# Mutating a nanobody against ZapA, variant by variant

The target is cell division protein ZapA from Geothermobacter hydrogeniphilus.

Target sequence: MRSPAVKRATQVTILGQPYTVRSDSTPEQIARVADFVNEQLTAVAQAAPTADTRHITVLTLLNIAGSYLELQAEQGGADQRRLQDLIERIDRAEAR

Starting nanobody, numbered sequentially rather than by an antibody scheme: QVQLVESGGGLVQAGDSLRLSCAASGRPLIFYEMGWFRQAPGKERERVASISFAGSRTDYADSVKGRFTISRDNAKRTLYLQMNTLKPEDTAVYYCAARDLRGRTYWGQGTQVTVSS

Backbone model:
């Protein structure tokens, strides 16, 4: 639980360079997000060894956005499965 | 939210190799740090190996270094543990684990590995 509207300055390192992030999230959460971003950037850099940093950053943003869209589509399927599970439970209860 | 199902366990002899798989459903794996844990009877669950979101960092318990290899295939939504040169001390239930960006951990049901002398 967070205090209302209090923002903290947390320093993270992205591709070896420091950035200050102002957020109401905890420093621990910000560090996890930074770790995730660095992992994606490193993976793209390994797959495109001749690309410069700007190119790697753009490709990484596109990859993350594509994965987010995939996540949204799968959440719709999960919601459908939950509905079907509830219907089966209701049907079993009514049959008793 | 992510569902994890381990497979590949079994009974083997000391010195054998075994490969565990963990299938994840419903979610892209890039959003999870992944790991293998194990629990022998009467003992606490312990970390065996872990792997970062994209696989650039791995870490191993001292007892398995050089023998076990963790890997992930995000496209197939699968985590692997290659276990070489198995010892009776490796006998345990092995659990797949995923940790999301908020720090929440999700567990599989486990798969039994038994290594006889």
């Amino acid at each position: 639980m967070r205090s209302p509207a209090v923002k903290r300055a947390t320093q993270v390192t992205i591709l070896g360079q420091p950035y200050t992030v102002r957020s109401d999230s905890t420093p621990e959460q910000i560090a996890r997000v930074a770790d995730f971003v660095n992992e994606q950037l490193t993976a793209v850099a390994q797959a495109a060894p001749t690309a410069d940093t700007r190119h790697i950053t753009v490709l990484t943003l596109l990859n993350i956005a594509g994965s987010y869209l995939e996540l949204q589509a799968e959440q719709g399927g999960a919601d459908q499965r939950r509905l079907q599970d509830l219907i089966e439970r209701i049907d079993r209860a009514e049959a008793r | 939210q992510v569902q994890l199902v381990e497979s590949g366990g079994g009974l083997v002899q000391a010195g054998d190799s075994l490969r565990l798989s963990c299938a994840a459903s419903g979610r892209p794996l890039i959003f999870y740090e992944m790991g293998w844990f194990r629990q022998a009877p009467g003992k606490e669950r312990e970390r065996v190996a872990s792997i970062s979101f994209a696989g650039s960092r791995t870490d191993y318990a001292d007892s398995v270094k050089g023998r076990f290899t963790i890997s992930r295939d995000n496209a197939k939504r699968t985590l692997y543990l290659q276990m070489n040169t198995l010892k009776p001390e490796d006998t345990a239930v092995y659990y797949c684990a995923a940790r999301d960006l908020r720090g929440r951990t999700y567990w599989g049901q486990g798969t039994q590995v038994t290594v006889s002398s």

All structures and binding outcomes here are computed predictions, and none has been measured in an experiment.

## Ser52Asn

Ser52, in the nanobody's CDR2 loop, lies against the target's Glu39 and forms a hydrogen bond with it. Changing it to asparagine is predicted to be harmful. The variant cannot be placed reliably on ZapA, perhaps because the longer amide does not fit where a small hydroxyl meets the carboxylate. The starting design remains the parent, the design on which the next variant is built.

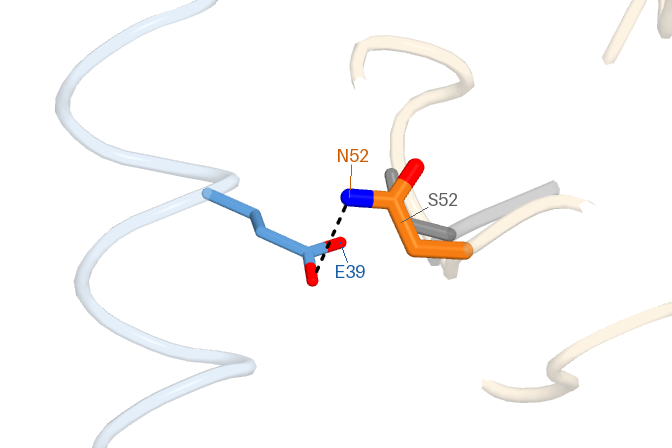
Ser52Asn beside target Glu39, with the old side chain in gray, the new one in orange and the target in blue. Throughout, dashed lines are the polar contacts of just the one model drawn; some don't hold up in repeat predictions, and the text doesn't count them.

## Ser52Thr + Phe53Trp

Ser52 now becomes threonine, while its neighbor Phe53, which rests on target Phe36 and Glu39, becomes tryptophan. The modelled interface improves, and this variant becomes the parent.

Thr52 retains a hydroxyl and the hydrogen bond to target Glu39. Trp53 spreads across Arg32, Asp35, Phe36 and Glu39 on the target helix and hydrogen-bonds to Asp35. An indole offers both a broader face than a phenyl ring and an NH donor, which plausibly suits this partly aromatic, partly acidic patch. Either mutation could contribute to the gain, however.

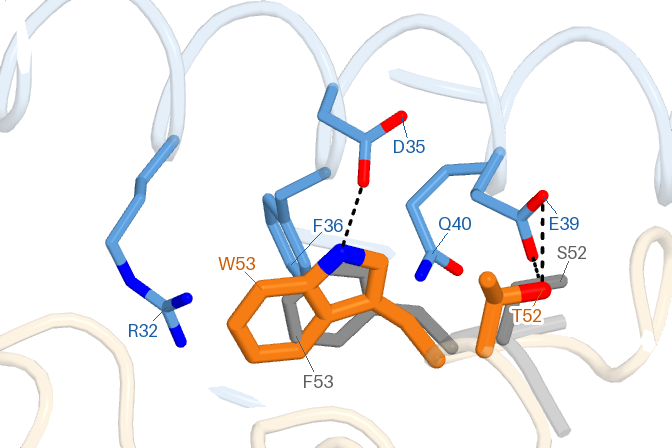
Ser52Thr + Phe53Trp with target Arg32, Asp35, Phe36, Glu39 and Gln40.

## Pro28Ala

Pro28 in CDR1 sits against Glu70 and Leu71 on a second target helix. Alanine here is predicted to be neutral. It only grazes target Ser67 and Leu71, while CDR2 trades some contacts for others: Trp53, for example, loses its hydrogen bond to target Asp35 and gains a backbone one to Glu39. The proline ring seems dispensable, but with nothing gained, the parent keeps it.

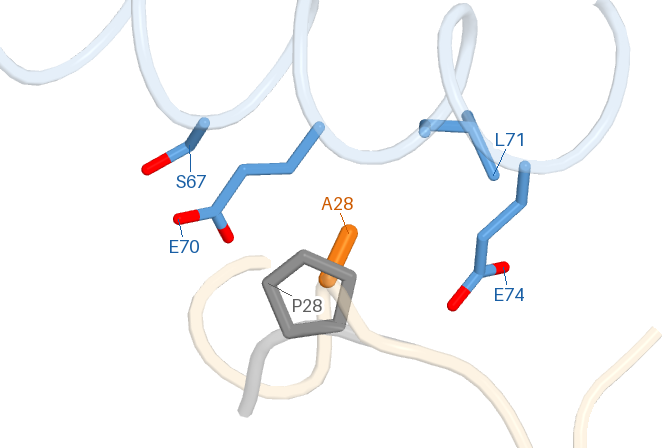
Pro28Ala with target Ser67, Glu70, Leu71 and Glu74.

## Phe31Asn

The CDR1 residue Phe31 bridges the two target helices, touching Phe36, Ser67 and Leu71. With asparagine in its place, computed binding goes down. Asn31 hardly reaches target Phe36 and Ser67, and the binder's Pro28 and Ile30 lose packing too. A small polar amide is probably a poor substitute for a ring on this mostly hydrophobic surface, so Phe31 stays.

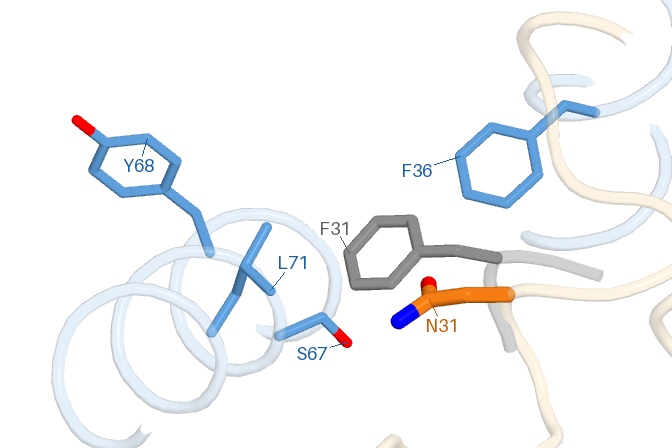
Phe31Asn with target Phe36, Ser67, Tyr68 and Leu71.

## Arg27Ser

Arg27 in CDR1 leans on target Leu71 and makes a backbone hydrogen bond with Glu74. Shortening it to serine is predicted to be strongly beneficial, and the mutation is carried forward.

Ser27 gives up the packing but keeps the backbone bond. New backbone hydrogen bonds join the binder's Gly26 to target Glu74 and its Arg99 to target Arg32. Removing a long, flexible side chain may let the loops settle better, although these modest changes do not fully explain so large a gain.

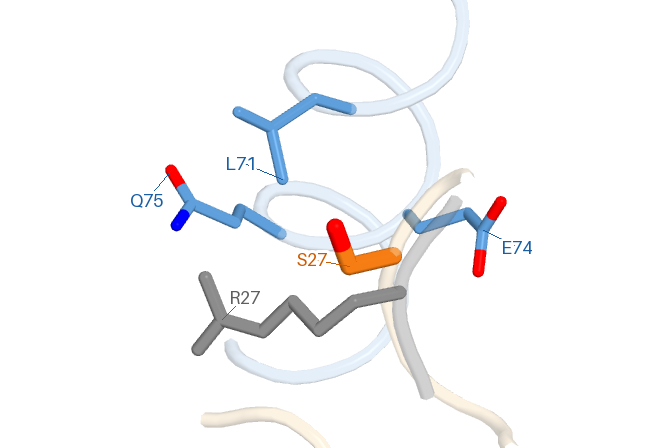
Arg27Ser with target Leu71, Glu74 and Gln75.

## Arg99Glu + Leu101Asp

Two CDR3 residues become acidic. Arg99 lies against target Arg32, despite their like charges, and shares a backbone hydrogen bond with it. Leu101 covers target Phe36 and has backbone hydrogen bonds with Gln29 and Arg32.

The pair is computed to be highly unfavorable and is dropped. No dependable binding arrangement emerges. Acids near a target arginine look attractive on paper, but the cost of putting a charge against a phenyl ring, or of losing the packing of Arg99, may outweigh any attraction.

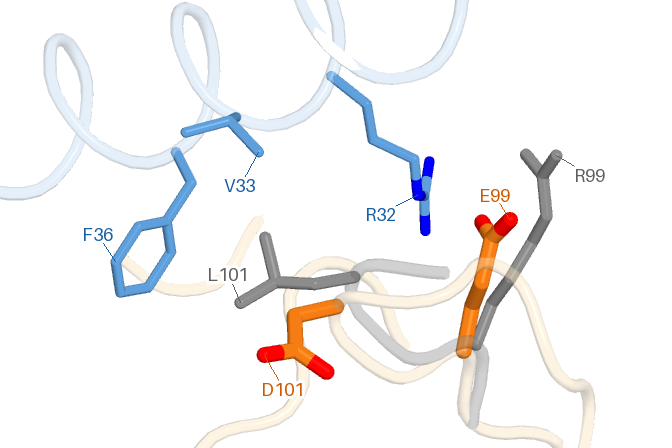
Arg99Glu + Leu101Asp laid onto the parent's pose, with target Arg32, Val33 and Phe36.

## Glu33Asp + Ala54Val

Glu33 in CDR1 forms a salt bridge with target Arg32, close to the like charge of Asp35. Ala54 in CDR2 meets target Glu39 through packing and a backbone hydrogen bond. When they become aspartate and valine, the modelled interface deteriorates sharply, so the parent stands.

Both new residues preserve those attractive contacts. The losses lie elsewhere, including the salt bridge from the binder's Arg57 to target Glu39 and backbone bonds in CDR1 and CDR3. A shorter acid or a branched valine may nudge the whole binder out of register.

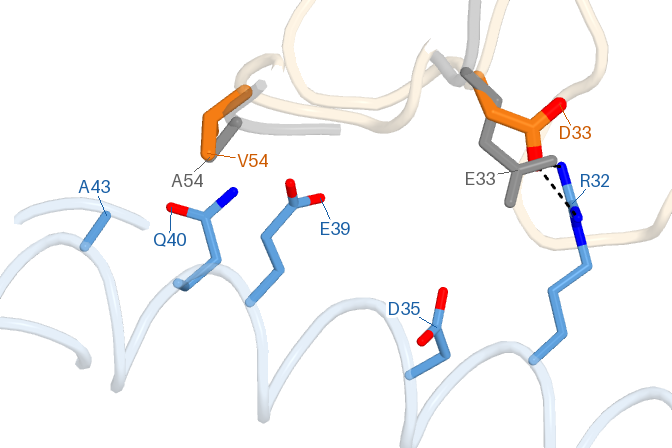
Glu33Asp + Ala54Val with target Arg32, Asp35, Glu39, Gln40 and Ala43.

## Pro28Leu + Glu33Gln

Leucine replaces Pro28, which in this parent touches target Ser67, Glu70 and Leu71, and glutamine replaces Glu33, the salt-bridge partner of target Arg32. Computed binding falls steeply, and neither mutation is kept. The binder's position is too uncertain to read contacts from. Glutamine cannot form a salt bridge and leucine may crowd the target helix, so either could be responsible.

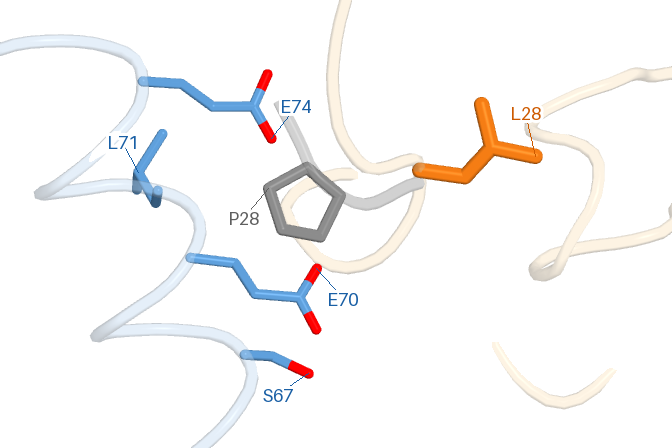
Pro28Leu laid onto the parent's pose, with target Ser67, Glu70, Leu71 and Glu74.

## Thr52His + Leu101Thr

Thr52, hydrogen-bonded to target Glu39, becomes histidine, and Leu101, which lies over target Phe36, becomes threonine. This combination is predicted to be very harmful and is discarded. It yields no trustworthy model of the complex. Histidine may be too bulky for a site that accepts serine and threonine, while threonine offers less hydrophobic reach than leucine.

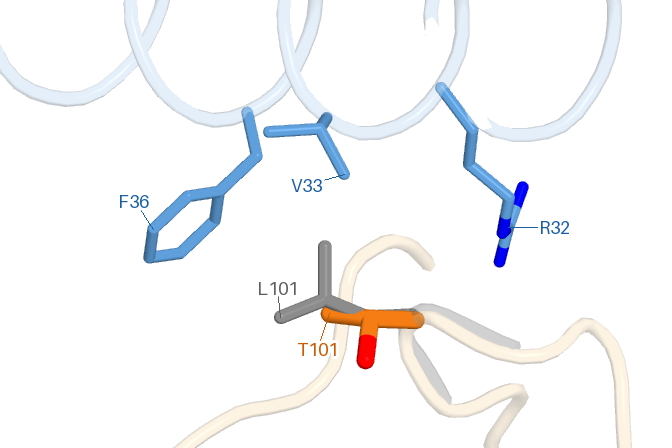
Leu101Thr laid onto the parent's pose, with target Arg32, Val33 and Phe36.

## Leu101Tyr

Here Leu101, with its contacts to target Gln29, Arg32 and Phe36, changes alone. Tyrosine is predicted to be severely deleterious, and the parent keeps leucine. The binder again has no well-defined placement, and this time the effect traces to position 101. A long, rigid ring with a polar tip probably fits poorly in the space that leucine fills.

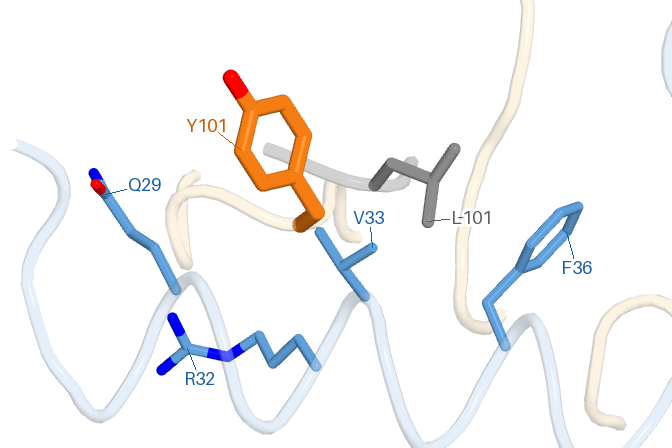
Leu101Tyr with target Gln29, Arg32, Val33 and Phe36.

## Arg99Leu

Arg99 packs and forms a backbone hydrogen bond with target Arg32, bringing two positive charges together. Substituting uncharged leucine is computed to be strongly unfavorable, so Arg99 stays. Leu99 makes only glancing contact with the target arginine, and the backbone bond disappears. The contacts of Arg99, or its support for the shape of CDR3, apparently matter more than the repulsion.

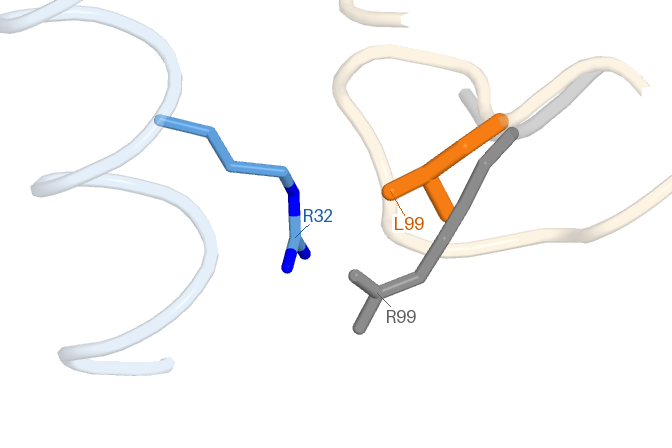
Arg99Leu beside target Arg32, with the parent laid onto the variant's pose.

## Trp53Phe + Leu101Phe

Phenylalanine replaces both Trp53, which spans the target helix from Arg32 to Glu39, and Leu101, which also touches target Phe36. The modelled interface deteriorates greatly, and the variant is set aside.

Phe53 loses contact with target Asp35. Phe101 lies against target Arg32, Val33 and Phe36 but lacks the backbone bond to Gln29. Salt bridges from the binder's Glu33 to target Arg32 and from its Arg57 to target Glu39 also break. The added packing seems unable to repay these polar losses.

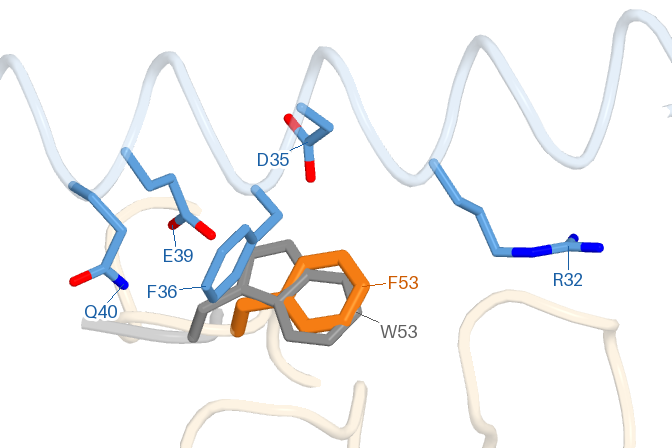
Trp53Phe with target Arg32, Asp35, Phe36, Glu39 and Gln40.

## Gly26Tyr + Gly55His

Two glycines gain rings: Gly26 in CDR1, which has a backbone hydrogen bond with target Glu74, and Gly55 in CDR2, which just brushes target Glu39. Computed binding drops by a wide margin, leaving the parent unchanged.

Tyr26 moves its backbone bond to target Gln75 and rests on Ala78, while His55 adds no real contact. The contacts do little to explain the drop. One possibility is that the CDR2 turn needs a backbone shape that glycine adopts most easily.

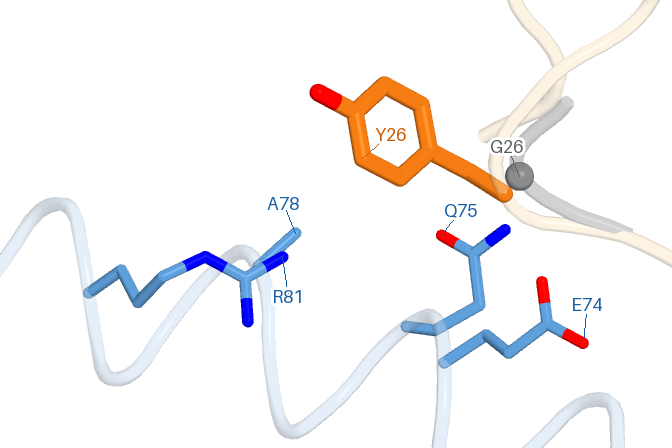
Gly26Tyr with target Glu74, Gln75, Ala78 and Arg81.

## Trp53Val + Ser56His

In CDR2, valine replaces Trp53, which covers target Arg32, Asp35, Phe36 and Glu39, and histidine replaces Ser56, a hydrogen-bond partner of that same Glu39. Together they are predicted to be highly deleterious, and the pair is not adopted.

His56 reaches new ground on target Thr42, Ala43 and Gln46. Val53, however, retains only target Phe36 and Glu39, and the binder's Glu33 loses its salt bridge. The missing indole is a likely cause and could mask any benefit from histidine.

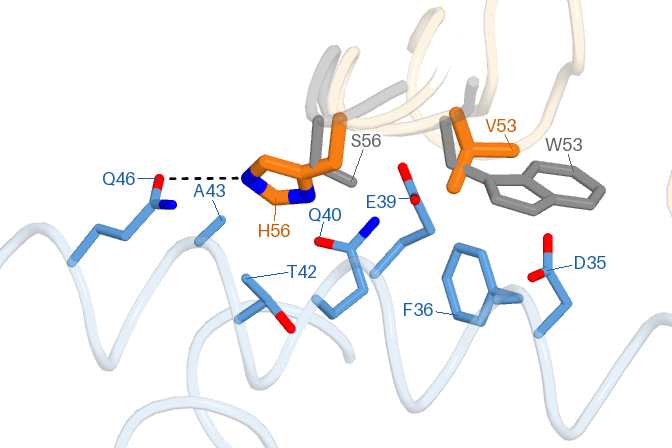
Trp53Val + Ser56His with target Asp35, Phe36, Glu39, Gln40, Thr42, Ala43 and Gln46.

## Gly26Arg + Ser56His

Ser56, bonded to target Glu39, again becomes histidine, and Gly26, with its backbone bond to target Glu74, becomes arginine. Computed binding goes up, and both mutations enter the parent.

His56 keeps the hydrogen bonds to target Glu39, adds one to Gln46, and lies against Glu39, Thr42 and Ala43. Arg26 forms a backbone bond with target Gln75, and the binder's Leu101 picks up target Val33. An imidazole can both pack and hydrogen-bond, so it plausibly extends the interface along the helix while Trp53 remains in place. Its share of the gain cannot be separated from that of Arg26.

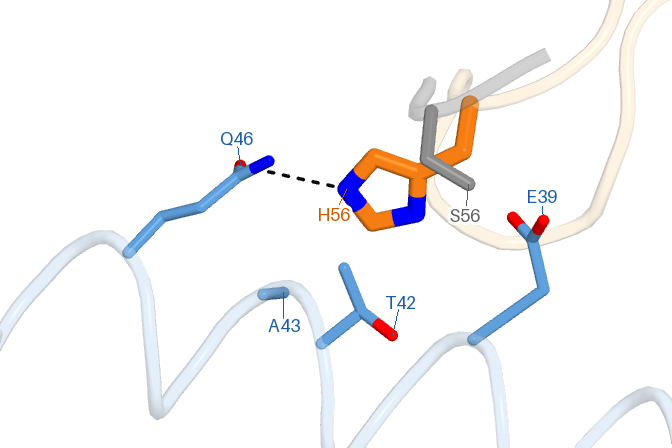
Ser56His with target Glu39, Thr42, Ala43 and Gln46.

## Leu101Phe

Leu101 now touches target Val33 and Phe36, alongside its backbone bonds with Gln29 and Arg32. Phenylalanine, this time as a single mutation, is computed to be unfavorable. It holds on to target Arg32 and Phe36 but loses Gln29 and Val33. This suggests that the site selects for shape as well as hydrophobicity, and leucine is retained.

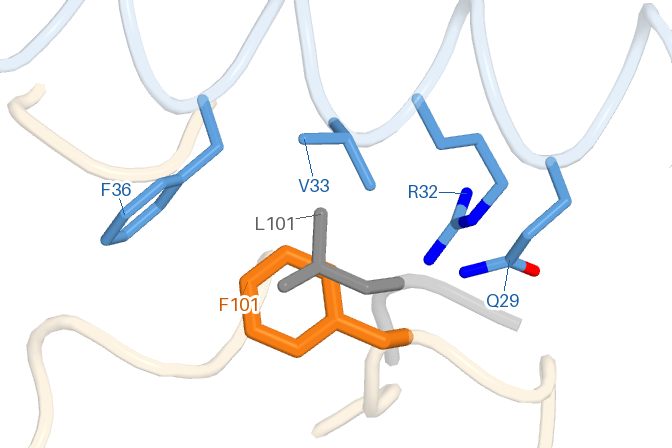
Leu101Phe with target Gln29, Arg32, Val33 and Phe36.

## Ile30Leu + His56Asn

Ile30 in CDR1, which touches target Ser67, becomes leucine, and His56, which reaches from target Glu39 to Gln46, becomes asparagine. The pair is predicted to be very harmful and is left behind.

Leu30 gains target Phe36 and Gln40, but Asn56 merely rests against target Glu39, with no hydrogen bonds. The binder's Trp53 and Gly55 lose hydrogen bonds as well. The weakened CDR2 network probably outweighs the extra CDR1 packing.

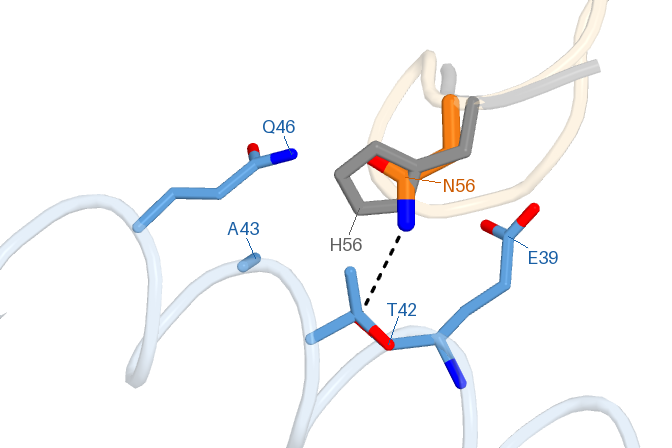
His56Asn with target Glu39, Thr42, Ala43 and Gln46.

## Ile30Met + Asp100Glu

Methionine replaces Ile30 beside target Ser67, and glutamate replaces Asp100, a CDR3 residue with a backbone hydrogen bond to target Arg32. The modelled interface deteriorates markedly, and the parent is kept.

Met30 adds target Phe36, Gln40, Asn63 and Ile64 to its contacts, and Glu100 keeps the backbone bond. Meanwhile, Trp53 loses its hydrogen bond to target Asp35, and Leu101 leaves target Val33. These shifts explain the result only in part, but they show that touching more of the target need not raise predicted affinity.

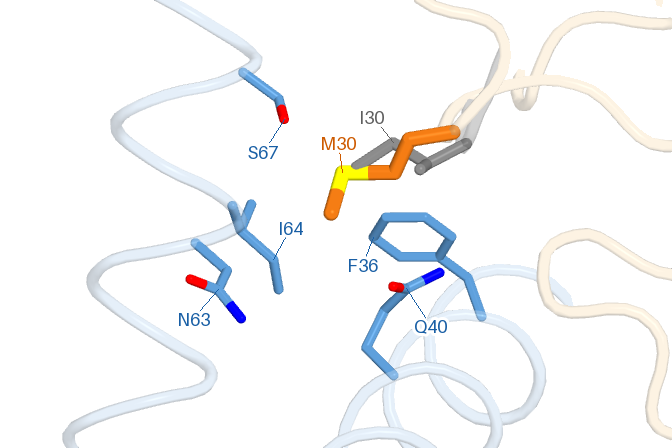
Ile30Met with target Phe36, Gln40, Asn63, Ile64 and Ser67.

## Thr52Ser + Trp53Leu

Thr52, bonded to target Glu39, returns to serine, and Trp53, with its broad packing and hydrogen bond to target Asp35, becomes leucine. This is computed to be highly unfavorable, and the variant is rejected. No reliable complex is predicted. Serine supports a defined interface in the starting design, so suspicion falls mainly on leucine, which has neither the flat face nor the donor of an indole.

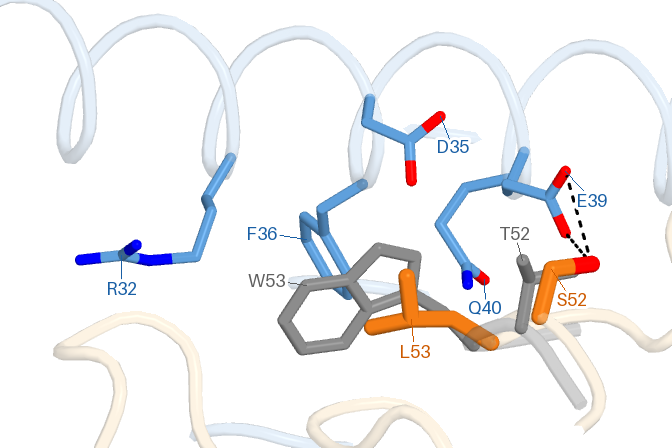
Thr52Ser + Trp53Leu with target Arg32, Asp35, Phe36, Glu39 and Gln40.

## Gly26Arg + Arg27Ser + Ser52Thr + Phe53Trp + Ser56His

The best design carries these five mutations. Its interface is modelled with confidence, and its predicted binding is far better than that of the starting nanobody.

Final sequence: QVQLVESGGGLVQAGDSLRLSCAASRSPLIFYEMGWFRQAPGKERERVASITWAGHRTDYADSVKGRFTISRDNAKRTLYLQMNTLKPEDTAVYYCAARDLRGRTYWGQGTQVTVSS

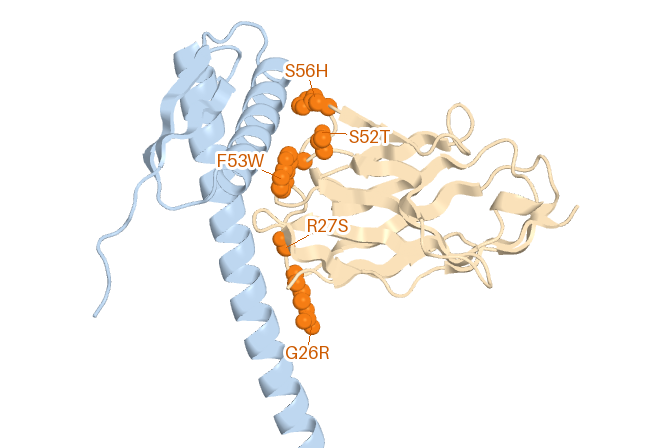
The whole final complex, with ZapA in pale blue, the nanobody in pale orange and the side chains that differ from the start as orange spheres.

## What ZapA wants from a binder

The predictions favor a CDR2 that surrounds target Glu39 with hydrogen bonds and packs along its helix. That means a small hydroxyl at binder position 52, tryptophan at 53, and histidine at 56 reaching toward target Gln46. Ala54 and Gly55 remain small, and Arg57 pairs with target Asp35 and Glu39. Most of these preferences are inferred from paired mutations.

Around target Arg32 and Phe36, the favored binder residues are Glu33 for a salt bridge, Arg99 for packing and a backbone bond, and Leu101 for its aliphatic shape. Toward the second helix, the models favor an aromatic Phe31 and a small serine over arginine at position 27, while framework Arg77 pairs with target Glu70 and Glu74. Binder position 28 tolerates alanine, and position 26 accommodates arginine.

The predictions argue against an amide or ring at binder position 52, a smaller residue at 53, a small polar one at 31, and aromatic or polar replacements at 101. They also caution against removing Arg99 simply to relieve a like-charge contact, or adding packing at the expense of existing hydrogen bonds and salt bridges.